A binder for this site had to cover exposed hydrocarbon on a largely helical surface while accommodating the acidic and basic side chains around it. Burying nonpolar groups is generally favorable, whereas taking water away from a charge is costly unless a partner replaces it. The target was a MarR family transcriptional regulator from Actinomycetes, and the binder was a 119-residue nanobody.

Target sequence: MNGDAPTSLAVRLRQAEAAIRGRLLPVLVEHGLSMEHWRIVAVVDDHPGIGMSSVAAAAVVPAATLTRHMDKLVELGLVVRHVDPADRRRVVVALSPRGRDLAALLRAEERLAAHPAALEVTGADTHLQVTG

Starting nanobody: QVQLQESGGGLVQAGGSLRLSCAASGSTANIKVMGWYRQAPGKLRELVAAISIDGITYYADSVKGRFTISRDNAKNTVYLQMNSLKAEDTAVYYCNAYSRPGRIRSFYWGQGTQVTVSS

Predicted complex (target, then binder):
């Protein structure tokens, strides 16, 4: 889709999501992670010290699975969690140094996937001539 | 730097099986993940299955339990065993290799092989 006729936002969002999944999943597989793990890592990167109760909604992951995902991220050494010193009922999370390094890598890939040239490359080179 | 050669596509009846192969050649030492994407007409390309050099696998929900990815590291070849094929599996299947020499990241693609599942 190109030219002066705009593509609907709904279509562009689906295309962007597909491009992001196509580019990020191999990197995530290398590290044993899922797209849900990446969304959690990204939210924690943006909000160090965020409470566990807030993460599921912010990362758009099912609340029922959040603890299992977070347990794996802690096991892999990407996230650190601890009791909030100001409220002992509250568990908070932040990225470890390894977690911050991984987040930086995945954000760079995500930016490339969302960039118009990256979208065109995925279609053109792999379809081998979708756009050029 | 990396070249990918797919084989094994074709026409098969629903419920049947196919095995795709993808051989990597060239500068293969830094390949971290290989896998299979597919694209049907009018649909977006999707990752179907992937396997890391350490044996970590991924499967799309639509193929779990029916498809198996495997790897022969000595031959730099990945295989996709596709069982219980459905009409919805009809697509061009593309081999992909993710390579990370140092901090440079590269994705390599095969030319694609057609899989057609008839009812």
């Amino acid at each position: 889709m190109n030219g002066d006729a705009p593509t609907s936002l709904a279509v562009r969002l689906r295309q962007a999501e597909a491009a992001i999944r196509g580019r990020l999943l191999p990197v995530l597989v290398e590290h044993g992670l899922s797209m849900e793990h990446w969304r959690i890592v990204a939210v924690v990167d943006d909000h160090p010290g965020i409470g566990m109760s807030s993460v599921a909604a912010a990362a758009v992951v099912p609340a029922a699975t959040l603890t299992r995902h977070m347990d794996k991220l802690v096991e892999l050494g990407l996230v650190v969690r601890h009791v909030d010193p100001a409220d002992r009922r509250r568990v908070v999370v932040a990225l470890s140094p390894r977690g911050r390094d991984l987040a930086a890598l995945l954000r760079a890939e995500e930016r490339l996937a969302a960039h118009p040239a990256a979208l065109e490359v995925t279609g053109a080179d792999t379809h081998l001539q979708v756009t050029g | 730097q990396v070249q990918l050669q797919e084989s094994g596509g074709g026409l098969v009846q629903a419920g049947g099986s196919l095995r795709l192969s993808c051989a990597a050649s060239g500068s293969t030492a830094n390949i971290k993940v290989m896998g299979w994407y597919r694209q049907a007409p009018g649909k977006l390309r999707e990752l179907v299955a992937a396997i890391s050099i350490d044996g970590i696998t991924y499967y799309a929900d639509s193929v779990k339990g029916r498809f198996t990815i495997s790897r022969d590291n000595a031959k730099n070849t990945v295989y996709l065993q596709m069982n219980s094929l459905k009409a919805e599996d009809t697509a061009v299947y593309y081999c992909n290799a993710y390579s990370r020499p140092g901090r440079i990241r590269s994705f390599y693609w095969g030319q694609g092989t057609q899989v057609t599942v008839s009812s």

All structures and effects described here came from computation, and none was measured experimentally. Residues are numbered sequentially along each chain, without an antibody numbering scheme.

In the starting model, the nanobody's three variable loops (CDR1, CDR2 and CDR3) and part of its framework gathered around the target helix bearing Leu25, Pro26, Val29 and Glu30. CDR3 also reached target Leu105 and Glu109. Each step began from the running best, initially this design.

The first step was Phe107Met in CDR3, where the phenyl ring had rested on target Pro26. The variant was predicted to bind less tightly than the running best and was set aside. Methionine only grazed target Pro26 and Ala124, and the binder shifted. Aromatic faces pair well with proline rings, and a flexible chain probably made a poorer cover.

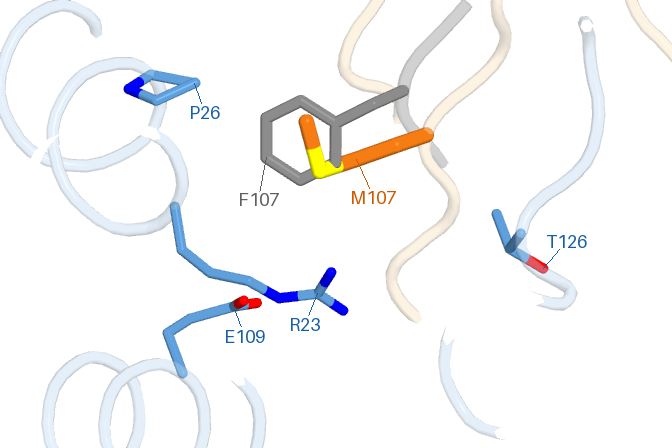
Phe107Met near target Arg23, Pro26 and Glu109, with the old side chain gray, the new one orange and target residues blue, as in all the close-ups. Dashes in these pictures mark polar contacts in a single prediction; a bond that most other predictions lack is treated as absent in the text.

Val33Gln changed a CDR1 residue nestled against target Pro26, Val29 and Glu30. Relative to the running best, it greatly weakened the predicted association and was dropped. No reliable bound arrangement emerged, so there were no new contacts to inspect. A longer, polar side chain may have been hard to fit where compact valine had sat.

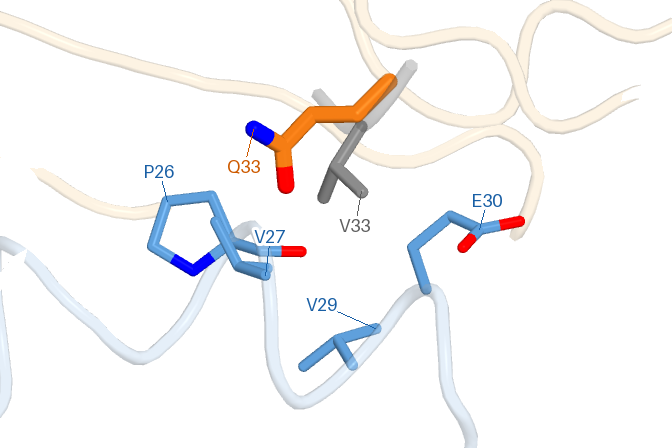
Val33Gln beside target Pro26, Val27, Val29 and Glu30.

Arg105Lys exchanged one positive residue for another in CDR3. The arginine had touched target Leu105 and formed a salt bridge with target Glu109. Following the substitution, the modelled complex showed impaired binding, so arginine stayed. Lysine touched both residues but made no salt bridge. Because the binder also moved, the missing bridge was not necessarily the cause.

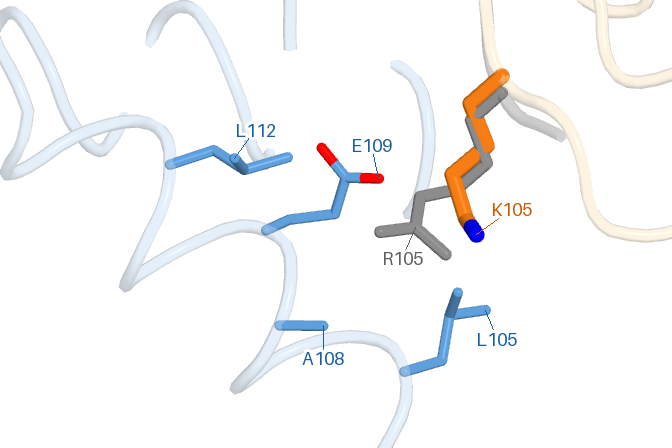
Binder Arg105Lys with target Leu105, Ala108, Glu109 and Leu112.

Ile53Thr altered a CDR2 residue that had no consistent contact with the target. The variant was expected to bind about as tightly as the running best and was not adopted. Threonine found no lasting partner either, which probably explains why the added polarity mattered so little.

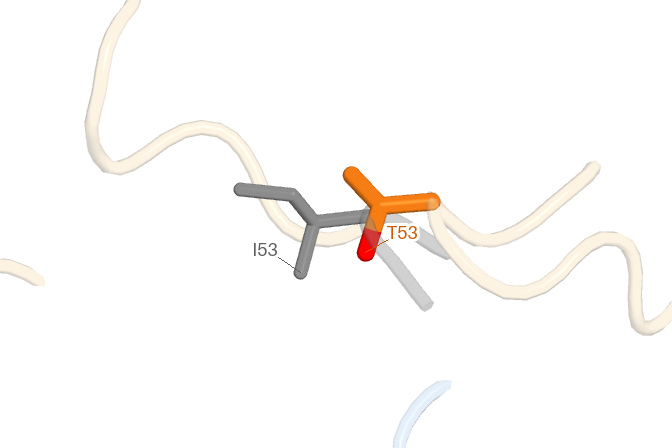
Ile53Thr, with no target residue near enough to be drawn.

The next step combined Tyr98Trp and Phe107Glu in CDR3. Both original rings had leaned on target Pro26, and the tyrosine also met target Val27. Together, the substitutions sharply weakened the computed association and were discarded. The binder could not be placed with confidence. Extra bulk at one position or a charge against nonpolar surface at the other could have been responsible, and this step could not separate them.

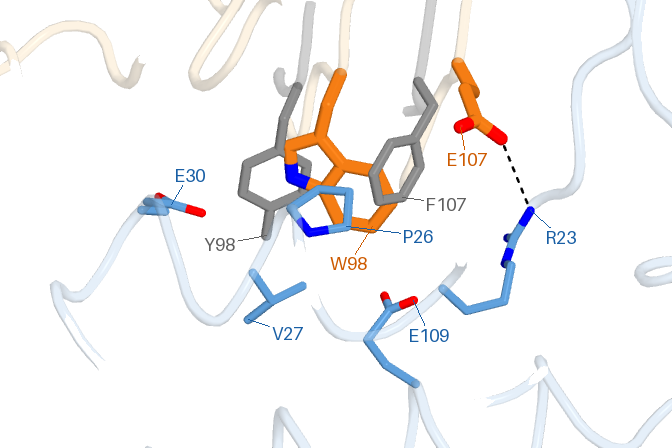
Tyr98Trp and Phe107Glu among target Arg23, Pro26, Val27, Glu30 and Glu109.

Tyr58Gly removed a CDR2 side chain that had hydrogen-bonded to target Arg21 and covered target Leu25 and Val29. Afterward, the complex showed poorer predicted binding, and tyrosine was retained. Glycine scarcely reached the two hydrophobic residues, and contacts changed elsewhere, with binder Phe107 leaving target Pro26. Lost nonpolar coverage was a likely cost, perhaps compounded by a looser backbone.

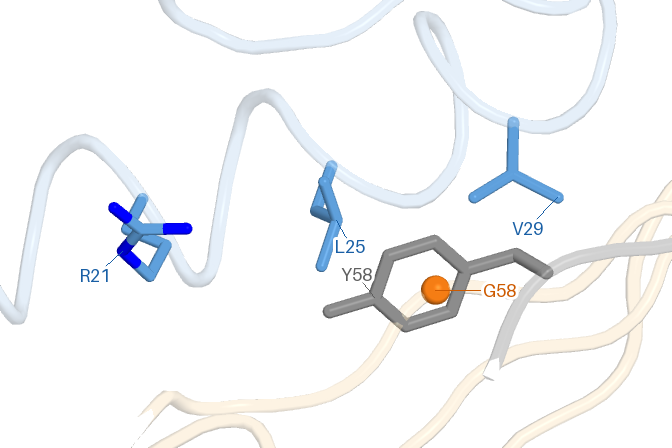
Tyr58Gly opposite target Arg21, Leu25 and Val29.

Ala50Val enlarged a CDR2 residue whose methyl group had only brushed target Val29. This variant was predicted to bind more tightly than the running best and took its place. Valine sat firmly against Val29. As the binder resettled, its Ile56 gained contact with that residue while its Val33 lost it, and its Phe107 reached target His127. The extra methyl groups probably filled spare room over a nonpolar patch.

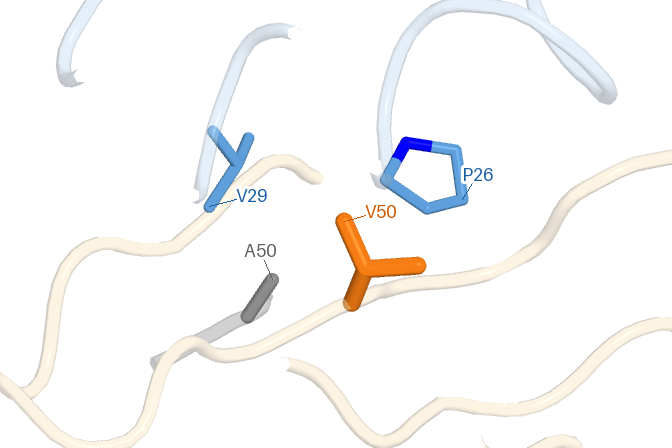
Ala50Val next to target Pro26 and Val29.

Ser52Gly took away a nearby CDR2 side chain that also lay against target Val29. Relative to the running best, it weakened the modelled association and was not kept. Glycine hardly touched Val29, and although binder Val33 regained that contact, binder Phe107 lost target His127. Position 52 seemed to need a side chain to help enclose the target's valine.

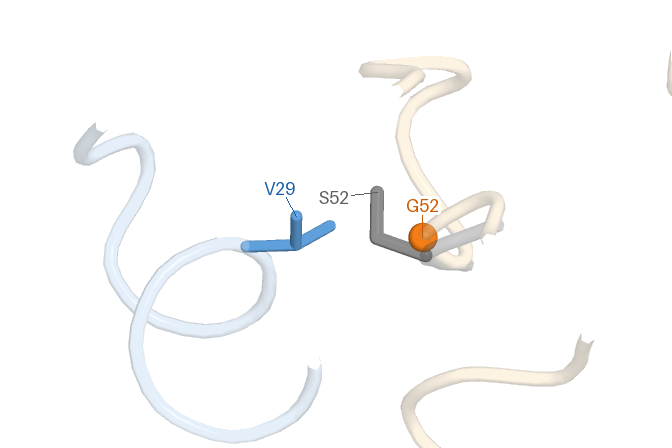
Ser52Gly alongside target Val29.

Val33Tyr put an aromatic ring in place of the CDR1 valine, which now touched target Pro26 and Glu30. Following this substitution, predicted binding was severely impaired, and valine remained. The modelling gave no trustworthy placement. Since glutamine and tyrosine both extend farther than valine and carry polar ends, a cramped, nonpolar space would account for both results.

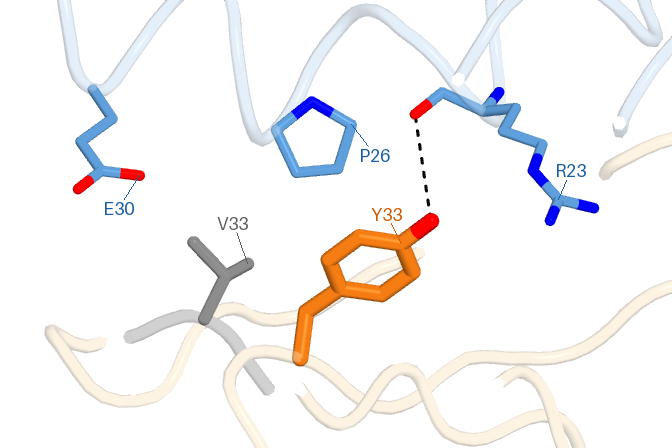
Val33Tyr with target Arg23, Pro26 and Glu30.

Tyr98Arg replaced a CDR3 ring that spanned target Pro26, Val27 and Glu30 and hydrogen-bonded to the glutamate. The variant was computed to bind far less tightly than the running best and was rejected. No dependable complex was obtained. Arginine can pair with glutamate in principle, but it probably could not replace the ring's broad contact with the proline and valine.

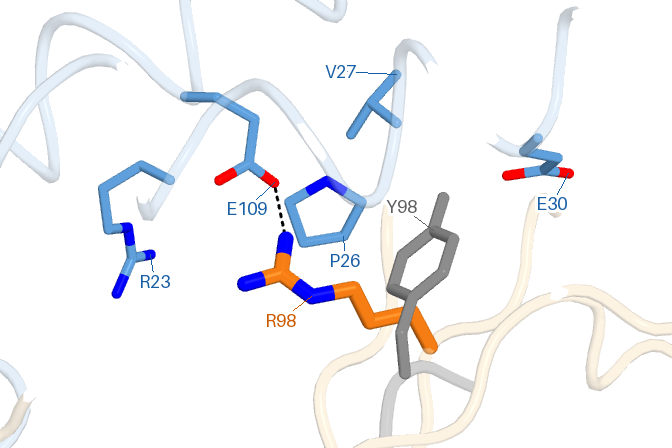
Tyr98Arg amid target Arg23, Pro26, Val27, Glu30 and Glu109.

Ser52Asn in CDR2 and Pro101Arg in CDR3 came together. The serine had touched target Val29, while the proline had no regular partner. The pair strengthened the predicted association, and both joined Val50 in the running best. Asn52 kept the contact with target Val29 and added a hydrogen bond to its backbone, whereas binder Arg101 made no persistent contact. The binder shifted as well, its Val33 replacing its Ile56 against Val29. The new hydrogen bond was a plausible contributor, but neither substitution was tested alone, so the credit could not be divided.

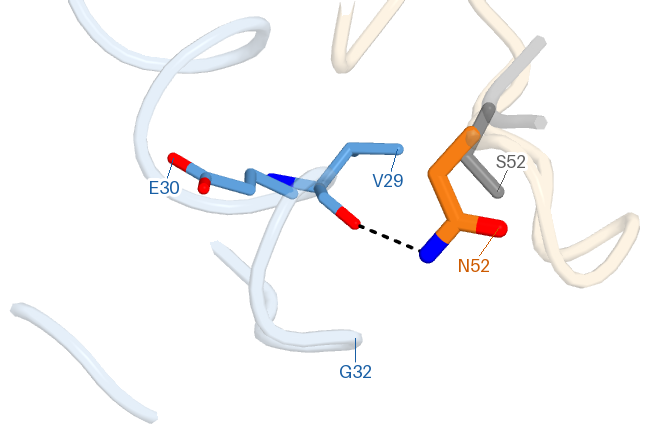
Ser52Asn near target Val29, Glu30 and Gly32.

Phe107Leu exchanged an aromatic side chain for a branched aliphatic one. The phenylalanine had covered target Pro26 and shared a backbone hydrogen bond with target Leu128. After the change, the modelled complex showed much poorer binding, so phenylalanine stayed. The binder moved, and leucine held no stable contact with the target. As with methionine, hydrophobicity alone appeared insufficient without the ring's flat shape.

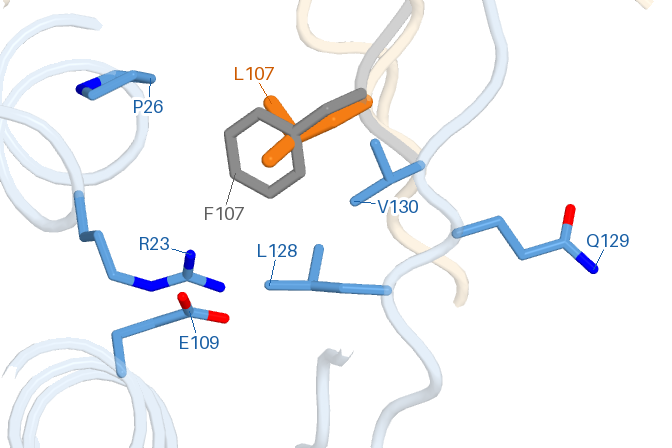
Phe107Leu with target Arg23, Pro26, Glu109 and Leu128.

Arg105Pro replaced a well-connected CDR3 residue. The arginine had touched target Leu105, Glu109 and Val130, with a salt bridge to the glutamate and a backbone hydrogen bond to the valine. The variant was predicted to bind more tightly and became the running best. Proline kept only the contact with target Leu105, the binder repositioned, and its Arg100 lay less closely against target Glu30. These contacts did not explain the gain, but they suggested that the salt bridge to Glu109 was dispensable.

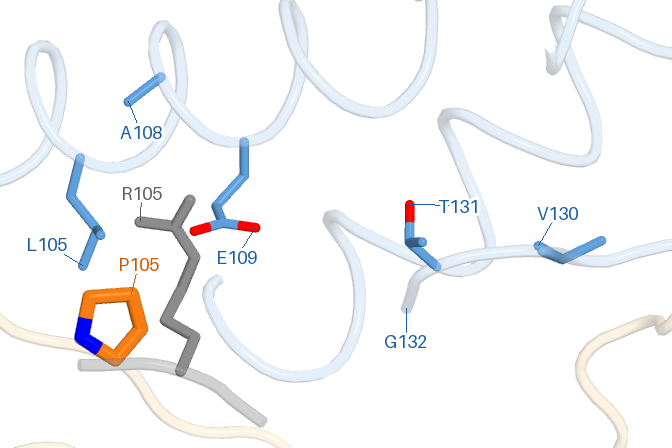
Binder Arg105Pro beside target Leu105, Ala108, Glu109 and Val130.

Arg103Lys changed a CDR3 residue that had lain against target Asp101 in a salt bridge. It left the computed association essentially unaltered, and arginine was kept. Lysine preserved both the contact and the bridge, suggesting that either positive group could serve here.

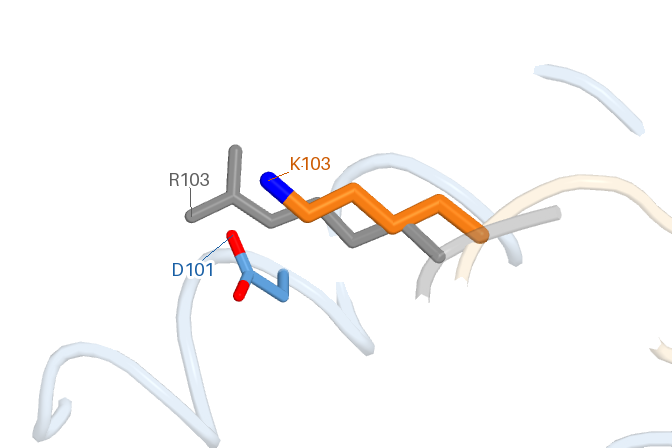
Arg103Lys facing target Asp101.

Pro105Thr replaced the binder proline that rested on target Leu105. Following this substitution, predicted binding was about unchanged, so the running best kept proline. Threonine maintained that contact and formed a backbone hydrogen bond with target His127, while the binder shifted and its Arg100 settled back against target Glu30. Proline's rigid ring therefore seemed unnecessary, and compactness may have been the useful property the two shared.

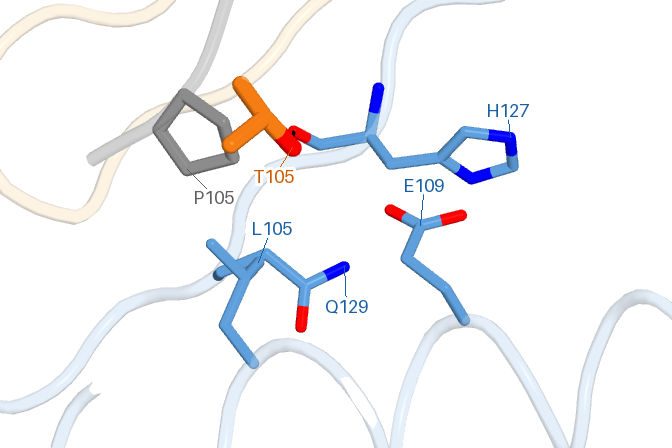
Binder Pro105Thr with target Leu105, Glu109, His127 and Gln129.

Phe107Lys introduced a positive charge where the ring now touched target Pro26 and Glu109. The variant was expected to bind less tightly than the running best and was not carried forward. Lysine formed a salt bridge with Glu109 but left Pro26 and approached the similarly charged target Arg23. Elsewhere, binder Tyr58 regained target Arg21, and binder Tyr98 lost target Glu30. The new ion pair probably could not repay the repulsion and the missing ring.

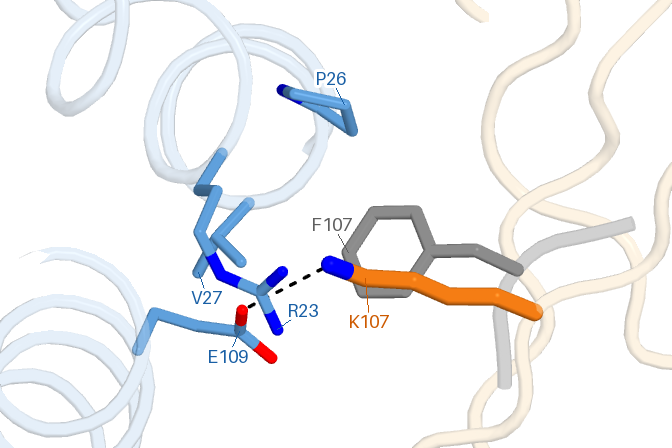
Phe107Lys among target Arg23, Pro26, Val27 and Glu109.

The best design overall carried Ala50Val, Ser52Asn, Pro101Arg and Arg105Pro. It was predicted to bind far better than the starting nanobody, and its interface was modelled with confidence.

Final sequence: QVQLQESGGGLVQAGGSLRLSCAASGSTANIKVMGWYRQAPGKLRELVAVINIDGITYYADSVKGRFTISRDNAKNTVYLQMNSLKAEDTAVYYCNAYSRRGRIPSFYWGQGTQVTVSS

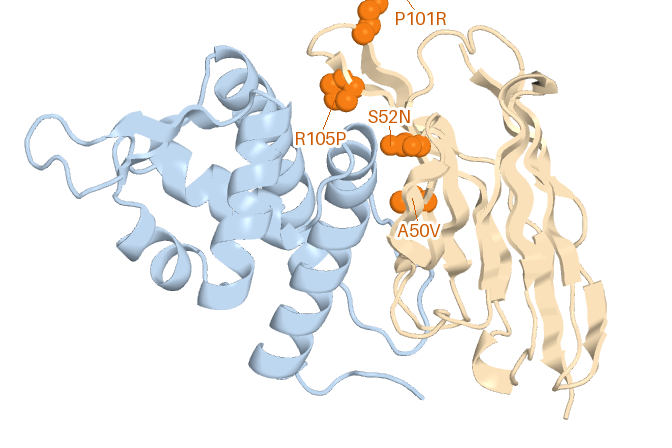
The whole final complex, with the target pale blue, the binder pale orange and the side chains that differ from the start as orange spheres.

The predictions favored a close, largely nonpolar fit around target Pro26 and Val29. On the binder, that meant compact Val33, aromatic Tyr98 and Phe107 over the proline, Val50 against the valine, and Tyr58 covering neighboring target Leu25. Binder Asn52 hydrogen-bonded to the backbone of target Val29 and Glu30 in the final model, although its benefit was seen only together with Arg101.

Around this core, the favored design paired binder Arg100 with target Glu30 and a positive residue at binder position 103 with target Asp101. Binder position 105 did best with compact proline or threonine against target Leu105, while position 53 accepted either residue tried. The predictions argued against longer, polar side chains at binder position 33, glycine at 52 or 58, aliphatic replacements at 107, and trading the ring at 98 or 107 for a charge, even with an opposite charge nearby.